# Fitting an antibody to an alkyl sulfatase C-terminal domain

How can one binder cover a surface that mixes oily side chains with charged ones? Hydrophobic groups benefit from burial, while charges resist losing their water. This site poses that problem on a largely helical face of an alkyl sulfatase C-terminal domain-containing protein from Actinomycetes.

Target sequence: MLASLSPTQLFGAIAVRVNGPRAWNEHIEIDIDLAEDGRYRLRLVNGVLTYTTAKQAHAADVSLRMPRLALPALLVGAGSMSELADLGIRVDGDADALWRLMSVLDAPDPDFAIVTP

Starting antibody Fv: VH: QVQLQESGPGLVKPSETLSLTCTVSGGGIIDNFGNFGWIRQPPGKGLEWIGSIYSFGITYYNPSLKSRVTISVDTSKNQFSLKMNSMTAADTAVYYCARTAYMKGKDPGGPPQSVLVYWGQGTLVTVSS VL: QSALTQPPSVSGAPGQRVAISCTGSSAISYGNRDIHWYQQLPRTAPKLLIYGNSNRPSGVPDRFSGSQSGTSASLVITGLQPEDEADYFCQSYERRKNQYVFGTGTKVTVL

The predicted pose of the binder on its target:
């Protein structure tokens, strides 16, 4: 049984998965625009992932615009690649920054809830 | 281990559309990580990046080819594809598919970016009347 | 056009040292971070040889080494062997445009 998580719950779940040694030298900033469900800046610095809704003066490495329901599939690796391609994710900037963030995460908890039928 | 294999016609007539498929095996395409690319090499010449697709469906193309190239994915078949319109003799080449992978780096600049680790064996496409 | 320039060819006798340069232009530098190197044996696909300027993947002999300084990178082969006769390509990634750039390629000939 999978349950929906809020955007901030998903960001918290990702933050606990950051592998500090692998991530230590990364500096990654990602804007996530969920339209009516909010706008967030994720920041990976010194092995720690944080998030804020405050506007930032400097541009992120990459900006993502997507429906809220796409967020769990993108961040926790749920769903097939075909389902991800159909979710309407718009990417502006350094697309590799998202891949680099995902590359420094430990494997997800197998009991982690993913949005499904 | 991840393995990639190109398939498609070896001969294409001028002005027609090339259609190639890359089949991924060994744990590849189902996960959400990395990106997949198409690279070509005319006989006796260098490597040219054609375009790439990320696992979440976003595509990027070589600007010189962008007007006639489409890359897509079919995860039910563990495949991604290349279509290239308006083929000419100058498009005769070996076509490779490739995938990036995460590689540990030693330096303060973080993990190395966009390393093409897995390559298919290539398929020769000849454009001839 | 973006390019990473390499010498068209280098040669050496078995046991010798050869070096291959890879130079970015001022208008289209090679991403200003990492250079990767690929070895392409005759009639085979490219194979990753060096990544992130100087790192060797598992299985690559330590006689292959890489370095980077400024807009230039170098691949060095010491103890040259007949099986090293191949084409060698450097590659960078233009981060802001999400574009891959390959070097012009260098043929290594073992005399």
């Amino acid at each position: 049984m999978l349950a929906s998580l809020s955007p901030t719950q998903l960001f918290g779940a990702i933050a606990v998965r950051v592998n500090g040694p692998r991530a230590w030298n990364e500096h990654i900033e990602i804007d996530i625009d969920l339209a009516e469900d909010g706008r967030y800046r994720l920041r990976l610095v010194n092995g720690v992932l944080t998030y804020t809704t405050a506007k930032q003066a400097h541009a992120a490495d990459v900006s993502l615009r997507m429906p809220r329901l796409a967020l769990p599939a993108l961040l926790v690796g749920a769903g097939s690649m075909s389902e991800l391609a159909d979710l309407g994710i718009r990417v502006d900037g350094d697309a590799d920054a998202l891949w680099r963030l995902m590359s420094v995460l430990d494997a997800p908890d197998p009991d982690f809830a993913i949005v499904t039928p | 281990q991840v393995q990639l294999q190109e398939s498609g016609p070896g001969l294409v007539k001028p002005s027609e559309t090339l259609s190639l498929t890359c089949t991924v095996s060994g744990g590849g395409i189902i996960d959400n990580f990395g990106n997949f690319g198409w690279i070509r090499q005319p006989p006796g010449k260098g490597l040219e990046w054609i375009g790439s697709i990320y696992s979440f469906g976003i595509t990027y193309y070589n600007p010189s080819l962008k007007s006639r190239v489409t890359i897509s994915v079919d995860t039910s078949k563990n495949q991604f594809s290349l279509k290239m319109n308006s083929m000419t003799a100058a498009d005769t080449a070996v076509y490779y598919c490739a995938r990036t992978a995460y590689m540990k780096g030693k330096d303060p600049g973080g993990p190395p970016q966009s390393v093409l680790v897995y390559w298919g064996q290539g398929t020769l496409v000849t454009v001839s009347s | 056009q973006s390019a990473l320039t390499q010498p068209p060819s280098v040669s050496g006798a078995p046991g010798q040292r050869v070096a291959i340069s890879c130079t970015g232009s001022s208008a289209i530098s090679y991403g200003n971070r990492d250079i990767h190197w690929y070895q392409q044996l005759p009639r085979t696909a490219p194979k990753l040889l060096i990544y992130g300027n100087s790192n060797r993947p598992s299985g690559v002999p330590d006689r292959f080494s890489g370095s980077q300084s400024g807009t230039s990178a170098s691949l060095v082969i010491t103890g040259l062997q007949p099986e090293d006769e191949a084409d060698y390509f450097c590659q960078s990634y233009e981060r802001r445009k999400n574009q891959y750039v390959f070097g012009t390629g260098t043929k290594v000939t073992v005399l």

Every structure and binding effect here comes from a model's predictions, not from measurement. Antibody residues carry H: or L: for the heavy or light chain, and target residues have no prefix. Numbering runs sequentially along each chain. Each mutant is built from and compared with the reference, the best design so far.

## 1. H:I58->E / H:Y102->F

In CDR-H2, H:I58 rests against V91, and in CDR-H3, H:Y102 touches S103. What happens when the first becomes an acid and the second loses its hydroxyl?

Result: Computed binding goes down, and the starting design remains the reference. The model cannot place this mutant reliably. A charge beside nonpolar V91 may be costly, but the effects of the two swaps cannot be separated.

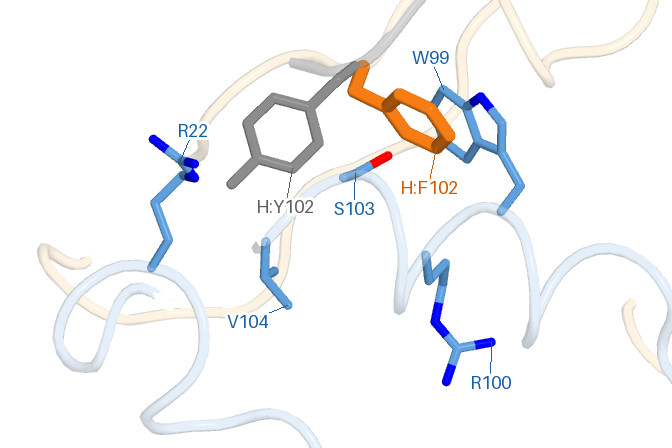
H:Y102->F is overlaid on the reference pose, with the old side chain gray, the new one orange and target residues, including W99, R100 and S103, blue. The close-ups each come from a single predicted structure, whose polar contacts are dashed; some don't hold up in repeat predictions, and the text doesn't count them.

## 2. H:Y102->Q

Can a flexible, neutral amide replace the ring of H:Y102 against S103?

Result: Predicted binding is reduced, so the swap is dropped. No dependable pose emerges, but glutamine may give up the ring's packing without gaining a strong interaction in return.

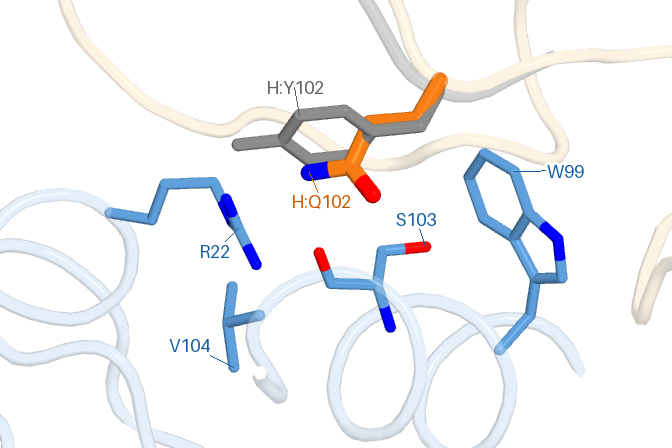
H:Y102->Q is overlaid on the reference pose near R22, W99, S103 and V104.

## 3. H:F56->W

H:F56, in CDR-H2, sits among L74, L84 and L98. How does a larger aromatic ring fare among these leucines?

Result: The swap is computed to be unfavorable, and phenylalanine stays. The mutant's placement is uncertain, though tryptophan may be too bulky for this hydrophobic pocket.

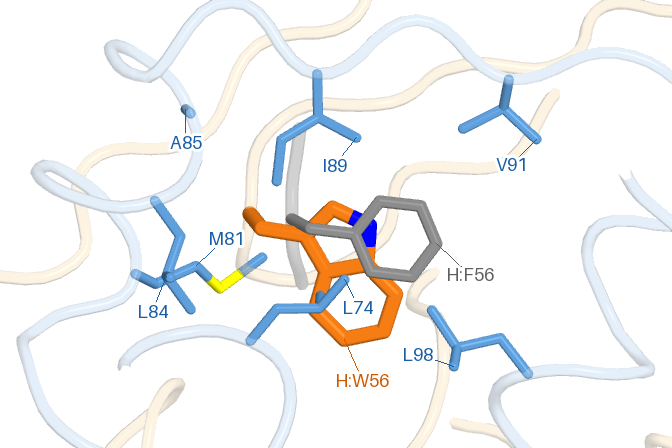
H:F56->W is shown on the reference pose among L74, M81, L84 and L98.

## 4. L:Y93->F

L:Y93, in CDR-L3, lies against D96. What follows from removing only its hydroxyl?

Result: This mutant is less likely to bind, by the model, and is set aside. Its pose is unresolved, but a wholly nonpolar ring is plausibly a poorer neighbor for a carboxylate.

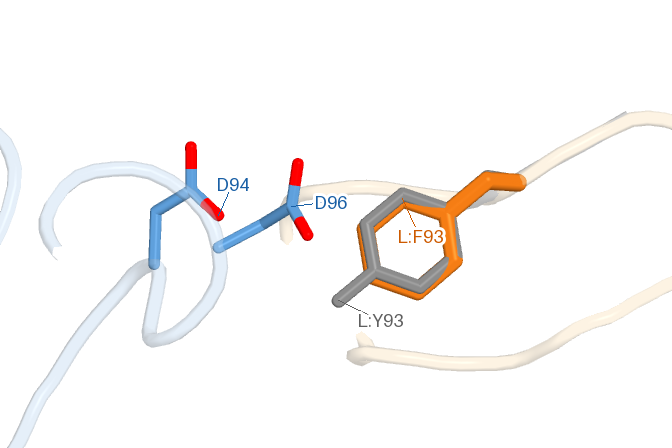
L:Y93->F is overlaid on the reference pose beside D94 and D96.

## 5. H:Y54->D / H:F56->I

H:Y54 contacts A95 and D96 and hydrogen-bonds to the D96 backbone, while H:F56 meets the leucines. What if these CDR-H2 rings give way to an acid and a branched aliphatic group?

Result: The pair is predicted to diminish binding and is discarded. With no trustworthy pose, repulsion from D96 and poorer filling of the pocket both remain possible causes.

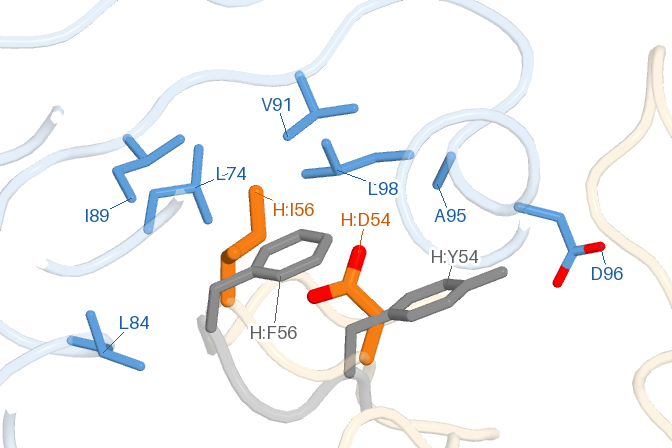
H:Y54->D / H:F56->I is shown on the reference pose with L74, L84, A95, D96 and L98.

## 6. H:I58->V

H:I58 leans on V91. What does trimming one carbon from its side chain do?

Result: Computed binding goes up, and this mutant becomes the reference. H:V58 still touches V91, so the contacts do not explain the gain. Valine may simply fit more easily while keeping the nonpolar character that glutamate lacks.

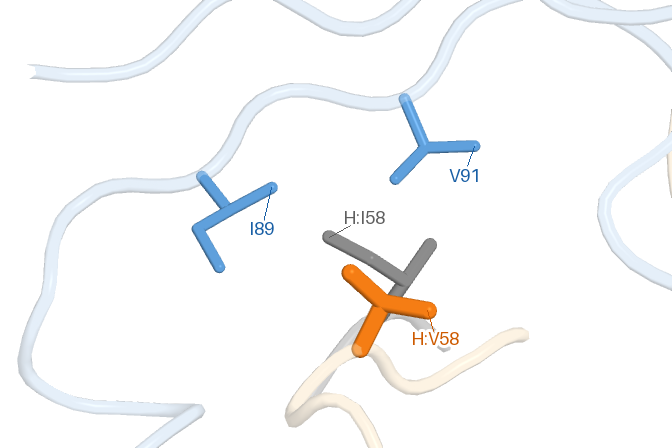
H:I58->V is shown beside I89 and V91.

## 7. H:R99->Y

H:R99, at the base of CDR-H3, has no consistent contact with the target. How does tyrosine do in its place?

Result: Predicted binding is sharply reduced, and arginine is retained. The model finds no convincing arrangement for the complex. H:R99 may support the shape of the loop, an indirect role that target contacts would not reveal.

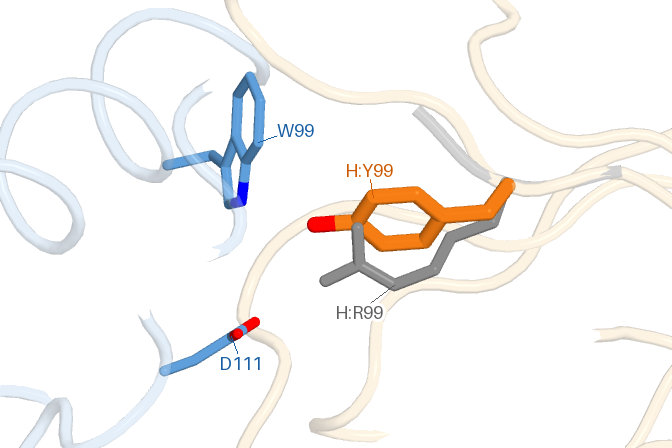
H:R99->Y is overlaid on the reference pose with the target's W99 and D111.

## 8. L:Y93->R

L:Y93 still rests on D96. What happens when a long, positively charged side chain takes its place?

Result: The swap is predicted to boost binding and joins H:V58 in the reference. L:R93 stays against D96 and forms salt bridges with both D94 and D96. Elsewhere, H:N32 gains a hydrogen bond to the G77 backbone. The likely benefit is charge pairing, which neither tyrosine nor phenylalanine can offer.

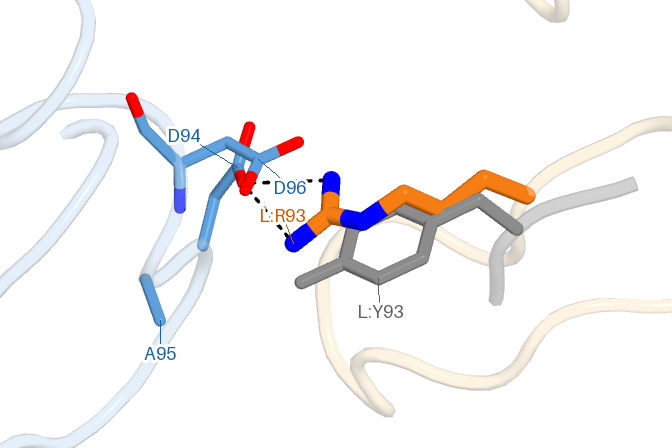
L:Y93->R is shown with D94, A95 and D96.

## 9. H:P112->L / L:Q99->R

In the current reference, H:P112 of CDR-H3 sits against E26, while L:Q99 of CDR-L3 has no regular target partner. What do leucine and arginine bring?

Result: Computed binding goes down, and neither swap is kept. H:L112 only grazes E26, R100 and S103, and L:R99 finds no lasting contact. H:Y60 and L:R96 pick up contacts with G93, but hydrogen bonds from H:N32 to G77 and from L:N98 to A95 disappear. Losing proline's rigidity may unsettle CDR-H3, though either swap could be responsible.

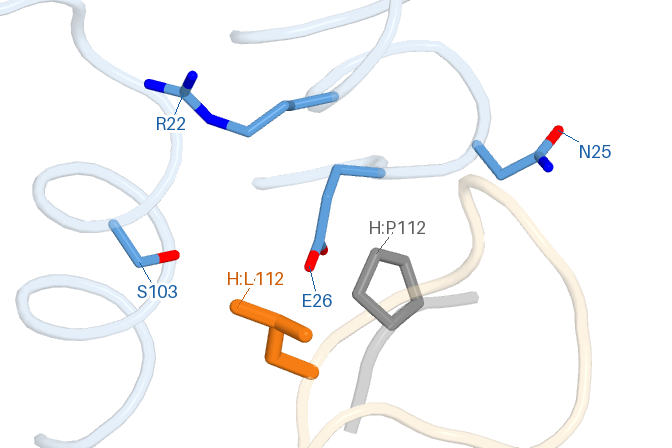
H:P112->L is shown near R22, N25, E26 and S103.

## 10. H:P112->L

What if H:P112, which lies against E26, becomes leucine with no accompanying swap?

Result: Alone, it is also computed to be unfavorable, so proline stays. The backbone of H:L112 hydrogen-bonds to E26, but the bonds from H:N32 to G77, H:Y54 to D96 and L:N98 to G93 are lost. Proline probably holds a loop shape that suits the wider interface.

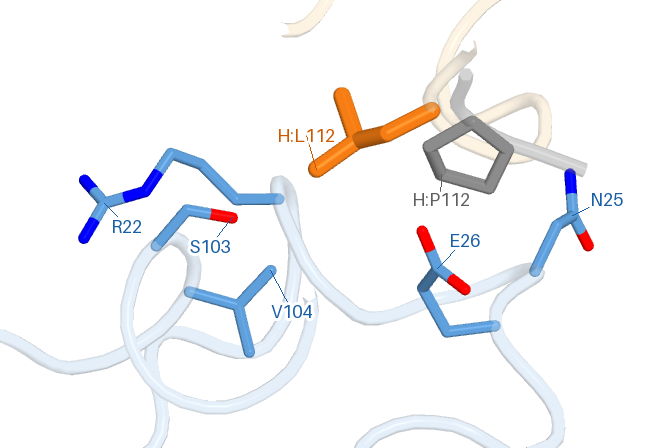
H:P112->L is shown with R22, N25, E26, S103 and V104.

## 11. H:K104->R / H:P112->L

H:K104, also in CDR-H3, makes no persistent target contact. How does arginine there combine with leucine in place of the proline touching E26?

Result: Predicted binding is reduced, and the reference stands. H:R104 comes close to the like-charged R22, while the H:L112 backbone again bonds to E26. New contacts form with M81, G93 and N25, but H:N32 and L:N98 lose their hydrogen bonds to the target backbone. Repulsion may contribute, although the leucine alone could account for the decline.

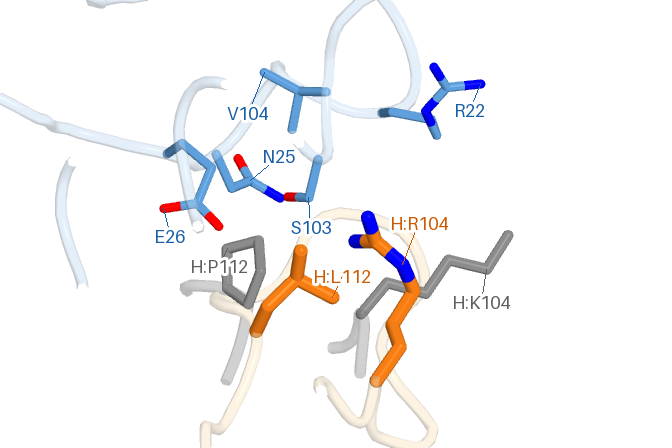
H:K104->R / H:P112->L is shown near R22, N25 and E26.

## 12. H:Y54->F

H:Y54 now touches A95 and hydrogen-bonds to D96. How does the same ring fare without its hydroxyl?

Result: By the model, this mutant is less likely to bind, and tyrosine remains. H:F54 rests against A95 and D96 but cannot make the hydrogen bond, suggesting that packing alone does not replace it.

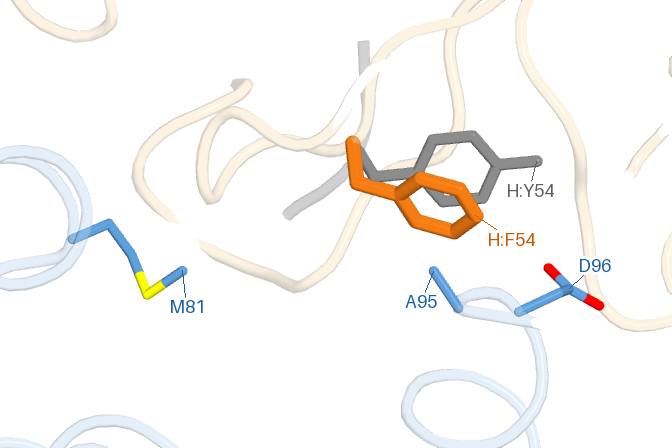
H:Y54->F is shown with M81, A95 and D96.

## 13. H:Y102->R / H:P111->R

In the reference, H:Y102 hydrogen-bonds to E26 and lies against R100, S103 and V104, while H:P111 only brushes N25. What happens with arginine at both CDR-H3 positions?

Result: Predicted binding is improved, and both swaps enter the reference. H:R102 forms a salt bridge with E26, hydrogen-bonds to the R22 backbone and lies against W99. H:R111 merely skims N25. H:S114 gains contact with D96, while H:N32 loses its bond to G77 and H:F33 leaves M102. Pairing with the charge of E26, impossible for glutamine or phenylalanine, is a plausible explanation, but neither swap is tested alone.

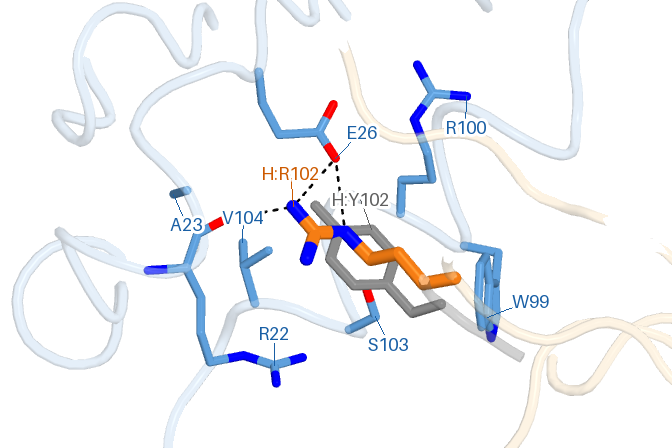
H:Y102->R is shown among R22, E26, W99, R100 and S103.

## 14. H:Y54->F / L:N32->R

H:Y54 contacts A95 and D96 and hydrogen-bonds to the latter, whereas L:N32, in CDR-L1, has no stable target contact. What comes of removing the hydroxyl while adding a positive charge?

Result: Computed binding goes down steeply, and both swaps are rejected. H:F54 keeps the packing without the hydrogen bond, and L:R32 finds no steady partner. H:F33 gains contact with W99 and M102, while H:F56 trades A95 and W99 for L84. The missing hydroxyl probably contributes, as in mutant 12, but the contacts do not clearly explain the larger drop.

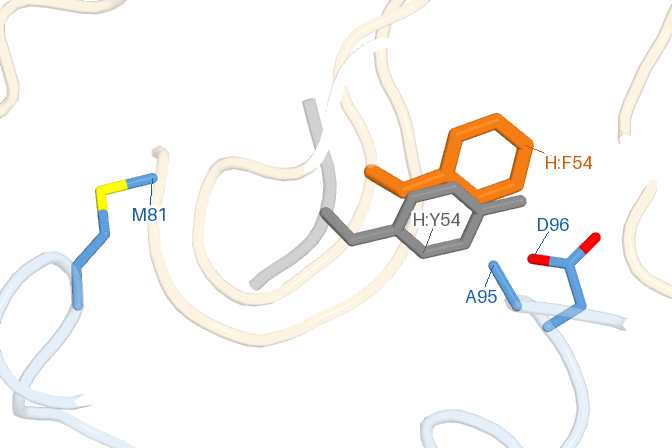
H:Y54->F is shown beside M81, A95 and D96.

## What this target wants

The best design is mutant 13, carrying H:I58->V / H:Y102->R / H:P111->R / L:Y93->R. Its predicted binding is greatly improved over the start, and the model has moderate confidence in its interface.

Final sequence: VH: QVQLQESGPGLVKPSETLSLTCTVSGGGIIDNFGNFGWIRQPPGKGLEWIGSIYSFGVTYYNPSLKSRVTISVDTSKNQFSLKMNSMTAADTAVYYCARTARMKGKDPGGRPQSVLVYWGQGTLVTVSS VL: QSALTQPPSVSGAPGQRVAISCTGSSAISYGNRDIHWYQQLPRTAPKLLIYGNSNRPSGVPDRFSGSQSGTSASLVITGLQPEDEADYFCQSRERRKNQYVFGTGTKVTVL

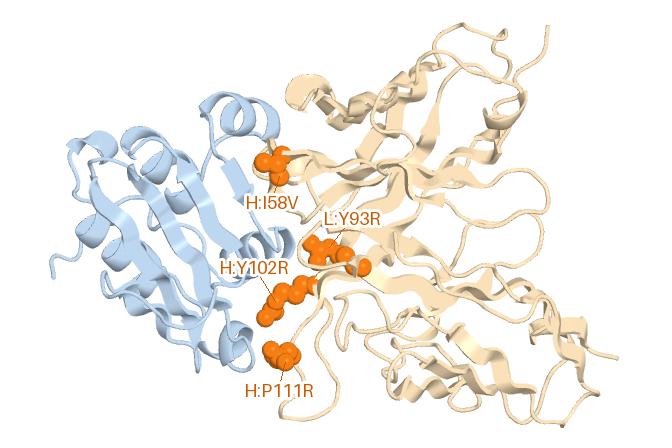
The final complex shows the target in pale blue and the antibody in pale orange, with side chains that differ from the start as orange spheres.

The predictions favor positive charges placed directly against the target's acids: L:R93 at D94 and D96, L:R95 at D94, and H:R102 at E26, though the last arrives together with H:R111. Beside these, they favor well-sized hydrophobic groups, with phenylalanine at H:56 against L74, A95, L98 and W99, and valine over isoleucine at H:58. H:I53 and H:V73 cover M81. Tyrosine at H:54 supplies both a ring and a hydrogen bond to D96, while L:R96 and L:N98 bond to the target backbone.

The predictions argue against enlarging H:F56, removing the H:Y54 hydroxyl, or placing glutamine at H:102 or phenylalanine at L:93. They also favor keeping H:R99 and H:P112, which may shape CDR-H3. Acids in CDR-H2, and arginines added at H:104, L:32 or L:99 without an acidic partner, look unpromising too, although each appears only alongside another swap.